Substitutions in an antibody Fv against a glutaredoxin-like protein

The target was a bacterial glutaredoxin-like protein of the YruB family.

Target sequence: MEKVVVYSSDTCPYCVAAKDFLKENKVDFVEKNVTTDTEARNELIEKGYRGVPVIVVGDEEIVGFDKPRLESLLNL

Starting Fv, with each chain numbered sequentially: VH: QVQLQESGPGLVKPSQTLSLTCSFSGFSFSTSGVGIGWIRQPSGKGLEWLAHISSIDHKYYNPSLKSRLTISKDTSKNQVSLKITSVTAADTAVYFCAHIYFFNNNLKYWGQGTLVTVSS VL: DIQMTQSTSSLSASVGDRVTITCRASQSILDNLNWYQQKPGKAVKLLIYYADELQSGVPSRFSGSGSGTDYTLTISSLQQEDFATYFCQQSLTLPLTFGQGTKLEIK

All structures and binding effects described here were computed, not measured.

Trial 1. Heavy S55W and F103D were combined with light E53D. Heavy S55 had hydrogen-bonded to target Y14, heavy F103 had packed against target R50, G51, V52, V54 and V63, and light E53 had formed a salt bridge with target R50. Introducing these substitutions decreased predicted affinity. The variant could not be placed reliably; a charged aspartate among valines was one plausible cause.

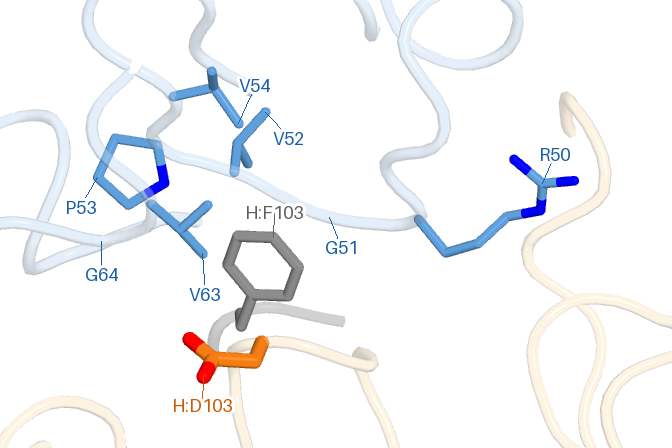
Heavy F103D overlaid on the earlier pose near target V52, V54 and V63, with the old side chain gray, the new one orange and target residues blue. In every panel, a dashed line is a polar contact in that particular model; the discussion ignores those that don't recur across predictions.

Trial 2. Heavy V34M, S55F and I56F changed three neighbours of target Y14: V34 had hydrogen-bonded to it through backbone, S55 through backbone and side chain, and I56 had rested against it. With these swapped in, the binder ended up weaker in the prediction. Its pose was uncertain, but three larger side chains may have crowded the tyrosine.

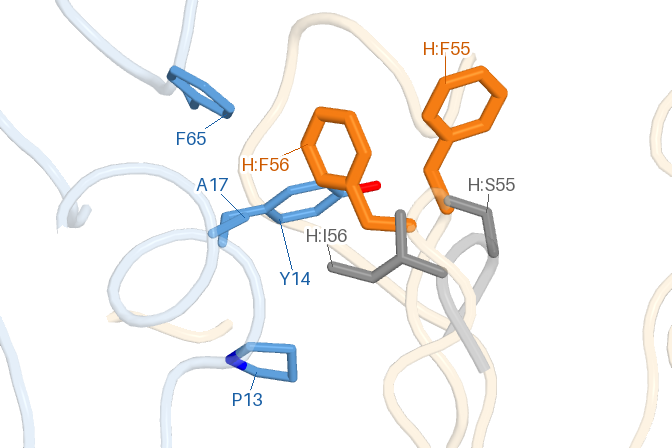
Heavy I56F and S55F near target P13, Y14, A17 and F65.

Trial 3. Heavy S32N and N104H altered marginal contacts: S32 had grazed target Y14 and F65, and N104 had grazed target R50. This variant, set against the running best, was a weaker predicted binder. No dependable pose emerged, and such slight original contacts did not explain the loss.

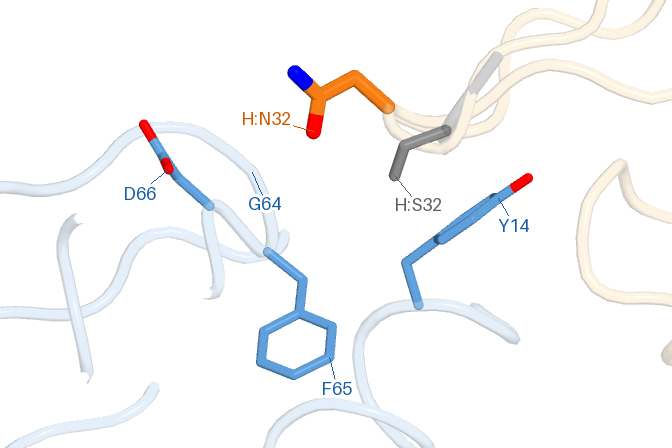
Heavy S32N near target Y14, G64, F65 and D66.

Trial 4. Heavy S32Y and S55Y replaced the serine that had brushed target Y14 and F65 and the one that had hydrogen-bonded to Y14. Introducing the tyrosines decreased computed affinity. Their contacts could not be assigned, although every aromatic tried at heavy 55 had now accompanied a loss, suggesting limited room there.

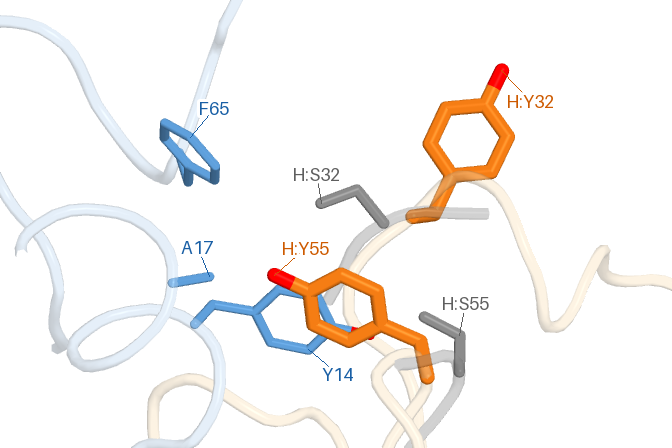
Heavy S55Y and S32Y overlaid on the earlier pose near target Y14, A17 and F65.

Trial 5. Light S91A, L92N and L94Y changed the third light loop, where S91 had skimmed target T11, L92 had leaned on target T35 and L94 on T11. With these swapped in, the binder ended up stronger in the prediction and became the running best. Light A91 hydrogen-bonded to target T11 through its backbone, light Y94 packed against T11, and light N92 only brushed target T11 and T35. Heavy N105 also gained a hydrogen bond to the target T11 backbone, so a better fit around that threonine probably helped.

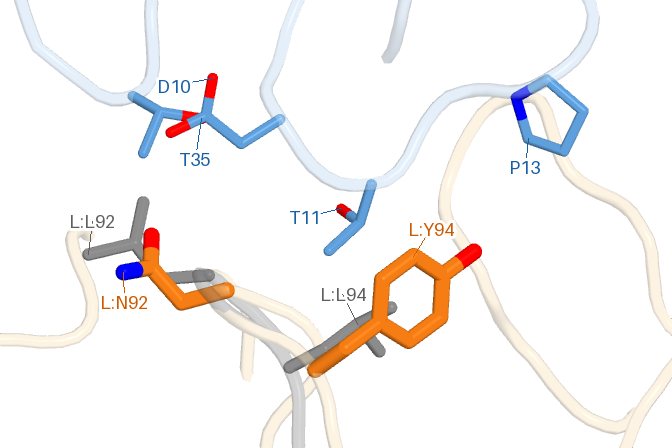
Light L94Y and L92N near target D10, T11, P13 and T35.

Trial 6. Heavy F103I came with the reversion light Y94L. The phenylalanine had covered target R50 through V54 and V63, pairing backbones with V52, while the tyrosine had lain against target T11. Set against the running best, the variant was a far weaker predicted binder. It had no trustworthy pose. Since leucine at light 94 had allowed one in the starting design, suspicion fell on isoleucine, whose branched shape may substitute poorly for a flat ring.

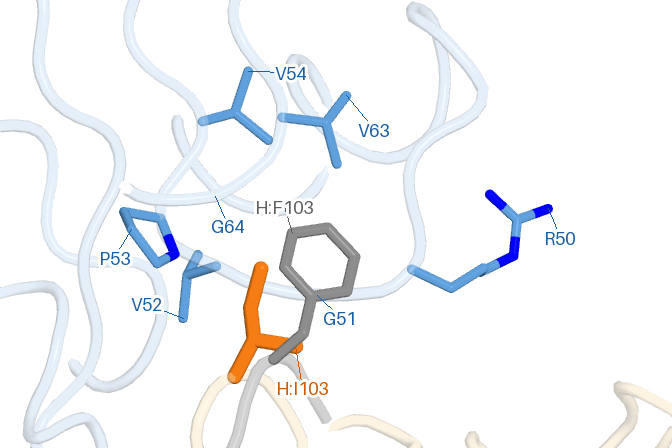
Heavy F103I overlaid on the earlier pose near target R50, V52, V54 and V63.

Trial 7. Heavy S32D was joined by light L30D and T93S. In the running best, heavy S32 had hydrogen-bonded to the target F65 backbone, light L30 had packed against target T35 and R41, and light T93 had grazed target T11. Introducing these substitutions greatly decreased predicted affinity. Heavy D32 made no lasting contact, light D30 kept target R41 but lost T35, and light S93 still grazed target T11. The aspartates probably paid for shedding water without gaining salt bridges.

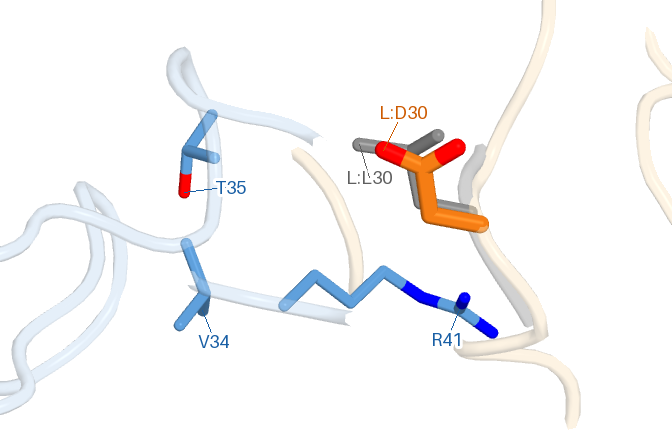
Light L30D near target V34, T35 and R41.

Trial 8. Heavy F102A and F103V were made with light Y50D. Heavy F102 had covered target P13 and Y14, heavy F103 the patch around target V52, and light Y50 target I45 and R50, with a hydrogen bond to R41. After the swap, the binder ended up far weaker in the prediction. No reliable pose remained, plausibly because removing three rings took away too much packing surface.

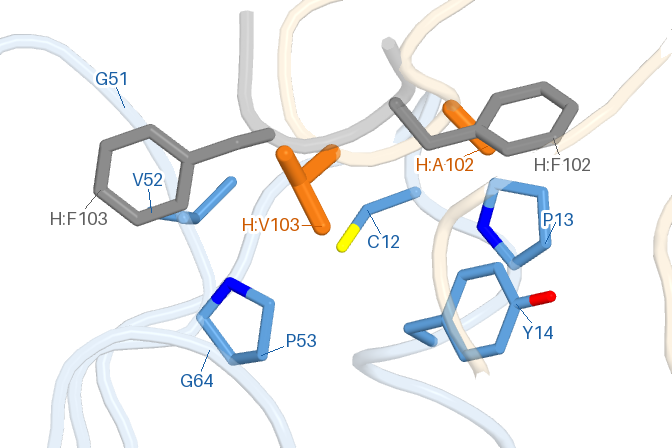
Heavy F103V and F102A overlaid on the earlier pose near target P13, Y14 and V52.

Trial 9. Heavy S32N, G33L and H58Y were made together. S32 had hydrogen-bonded to the target F65 backbone, G33 had scarcely reached target Y14, and H58 had rested on target P13 and V16. Set against the running best, this variant was a stronger predicted binder and replaced it. Heavy N32 kept the hydrogen bond and added packing with target G64, heavy L33 lay against target Y14 and G64, and heavy Y58 extended to target A17 and hydrogen-bonded to D20. Heavy F103 also gained target Y49 and heavy N104 bonded to the target R50 backbone, while light Y50 lost target I45. The longer side chains probably filled unused space, though none could be credited alone.

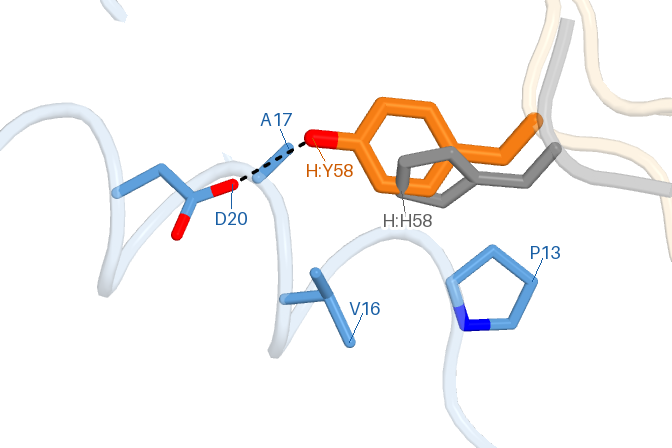
Heavy H58Y near target P13, V16, A17 and D20.

Trial 10. Heavy L107F and light I29V changed residues with no persistent target contact. Introducing them increased computed affinity, and both were carried forward. Neither new residue engaged the target, while heavy S55 lost its backbone hydrogen bond to target Y14 and heavy Y58 its packing with target P13. The contacts did not explain the gain; altered support for the loops was one possibility.

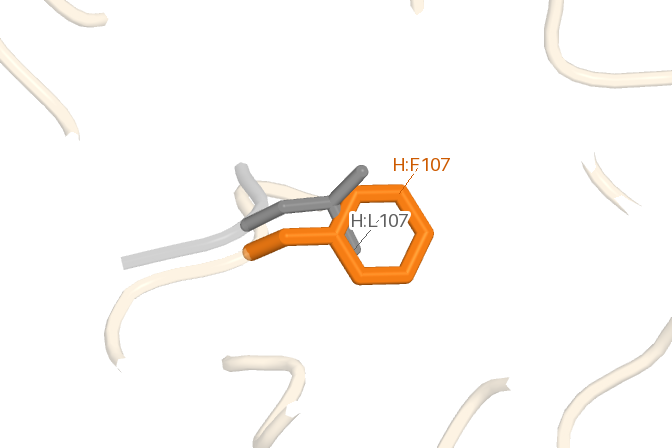
Heavy L107F, with no target residue close enough to be drawn.

Trial 11. Heavy F29L and S54A replaced a phenylalanine without steady target contact and a serine lying against target Y14. With these swapped in, the design was predicted to bind much like the running best, which was retained. Heavy L29 stayed out of contact and heavy A54 still packed against target Y14, suggesting that the serine hydroxyl was dispensable.

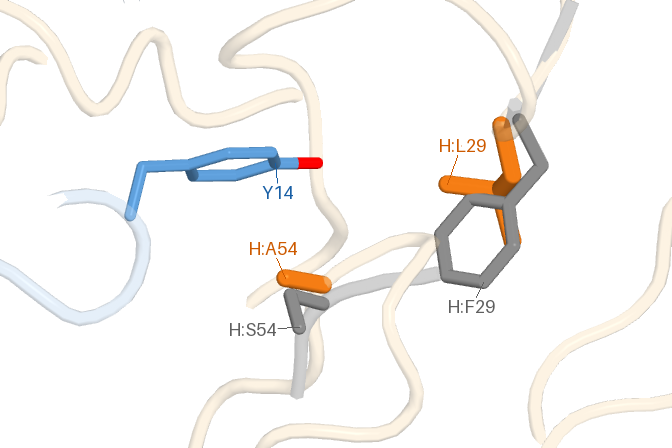
Heavy S54A and F29L, shown with target Y14.

Trial 12. Heavy Y60T and N104I accompanied light Y94Q. Heavy Y60 had packed against target P13, heavy N104 had hydrogen-bonded to the target R50 backbone, and light Y94 had covered target T11. The variant, set against the running best, was a far weaker predicted binder. It could not be positioned with confidence. Losing two rings near target T11 and P13, along with a hydrogen-bonding amide, was a likely reason.

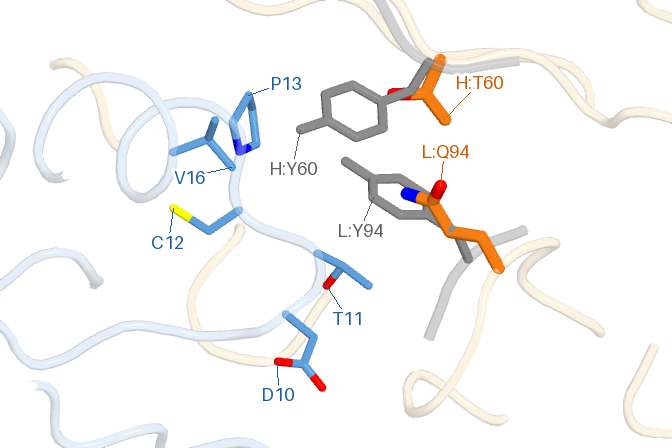
Light Y94Q and heavy Y60T near target T11, C12 and P13.

Trial 13. Heavy S54A and N104H were combined with light T93R. The old residues had, respectively, packed against target Y14, bonded to the target R50 backbone and brushed target T11. Introducing the substitutions left predicted affinity about unchanged, and they were not kept. Light R93 formed a salt bridge with target D10 and heavy A54 touched target P13 and Y14, but heavy H104 lost the hydrogen bond and heavy F103 its packing with target R50. Gains and losses may have cancelled.

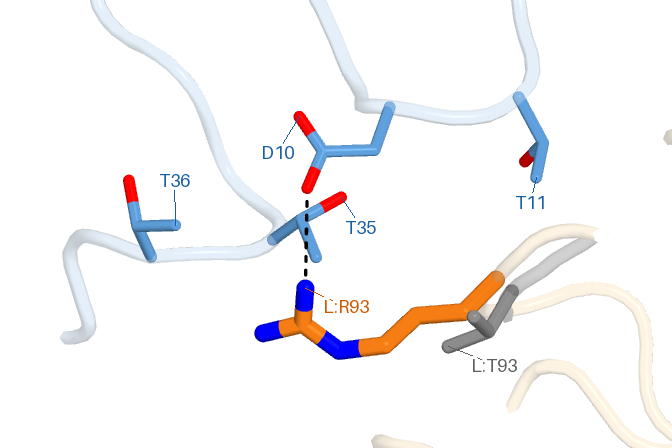
Light T93R near target D10, T11, T35 and T36.

Trial 14. Heavy N32S and light A91S restored two starting residues. Heavy N32 had hydrogen-bonded to the backbones of target V63 and F65 and packed against G64; light A91 had bonded to target T11. With the serines swapped in, the binder ended up far weaker in the prediction. Light S91 kept its backbone bond, whereas heavy S32 only skimmed target Y14 and F65, and the third heavy loop lost some contact with target Y49 and R50. The missing asparagine therefore seemed the likelier cause.

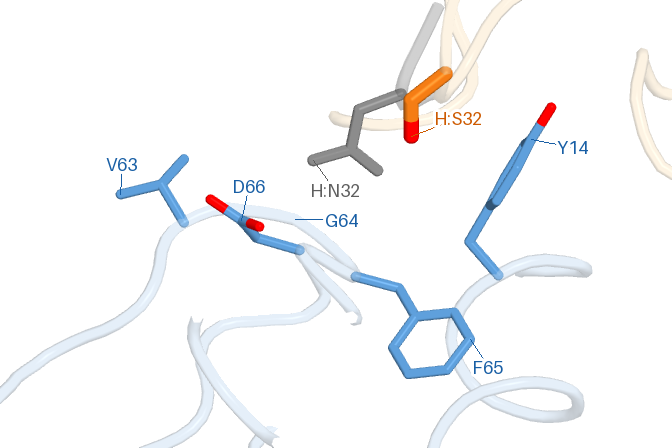
Heavy N32S near target Y14, V63, G64 and F65.

Trial 15. Heavy N32S and L33E replaced the asparagine lying along target V63 to F65 and the leucine against target Y14 and G64. Set against the running best, the variant was a weaker predicted binder. Heavy S32 merely brushed target Y14, while heavy E33 kept the leucine's contacts and hydrogen-bonded to the target F65 backbone. That bond, with contacts regained at target P13 and Y14, may have partly offset losing the asparagine.

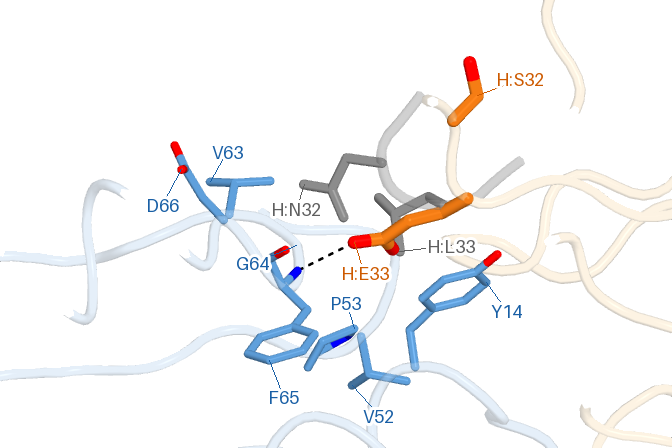
Heavy L33E and N32S near target Y14, V63, G64 and F65.

The overall best came from trial 10 and was predicted to bind far better than the start, with a confidently modelled interface. It carried heavy S32N, G33L, H58Y and L107F, and light I29V, S91A, L92N and L94Y.

Final design: VH: QVQLQESGPGLVKPSQTLSLTCSFSGFSFSTNLVGIGWIRQPSGKGLEWLAHISSIDYKYYNPSLKSRLTISKDTSKNQVSLKITSVTAADTAVYFCAHIYFFNNNFKYWGQGTLVTVSS VL: DIQMTQSTSSLSASVGDRVTITCRASQSVLDNLNWYQQKPGKAVKLLIYYADELQSGVPSRFSGSGSGTDYTLTISSLQQEDFATYFCQQANTYPLTFGQGTKLEIK

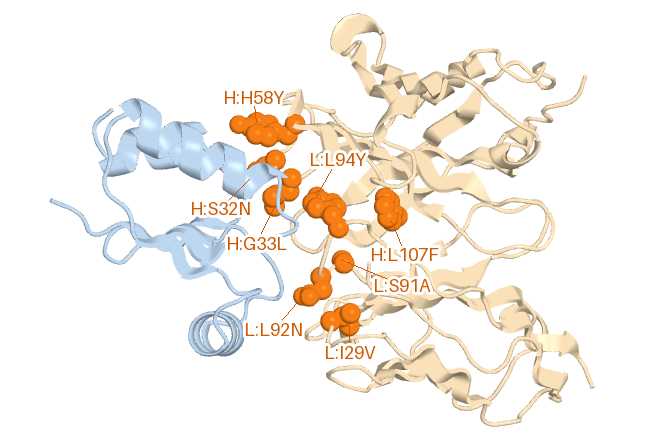
The final complex, with the target pale blue, the binder pale orange and side chains that differ from the start as orange spheres.

The predictions favored aromatic packing supported by hydrogen bonds to the target's backbone, though substitutions always came in groups, so each preference remained an inference. Phenylalanine suited heavy 103, against target V52, V54 and V63. Rings at heavy 60, heavy 102 and light 94 covered target T11, P13 and Y14, and tyrosine at heavy 58 reached along the helix to target D20. Around target Y14, the favored residues were leucine at heavy 33 and small side chains at heavy 54 and 55.

Asparagines at heavy 32, 104 and 105 suited the target's exposed backbone, although heavy N32 appeared to depend on context, having also featured in a weaker variant. Target R41 and R50 were met by acidic light D31 and E53, with packing from light L30 and Y50. The predictions disfavored combinations that removed the interface rings, crowded target Y14 with aromatics at heavy 55, put aspartate at heavy 32, heavy 103 or light 30, or shortened heavy N32 back to serine.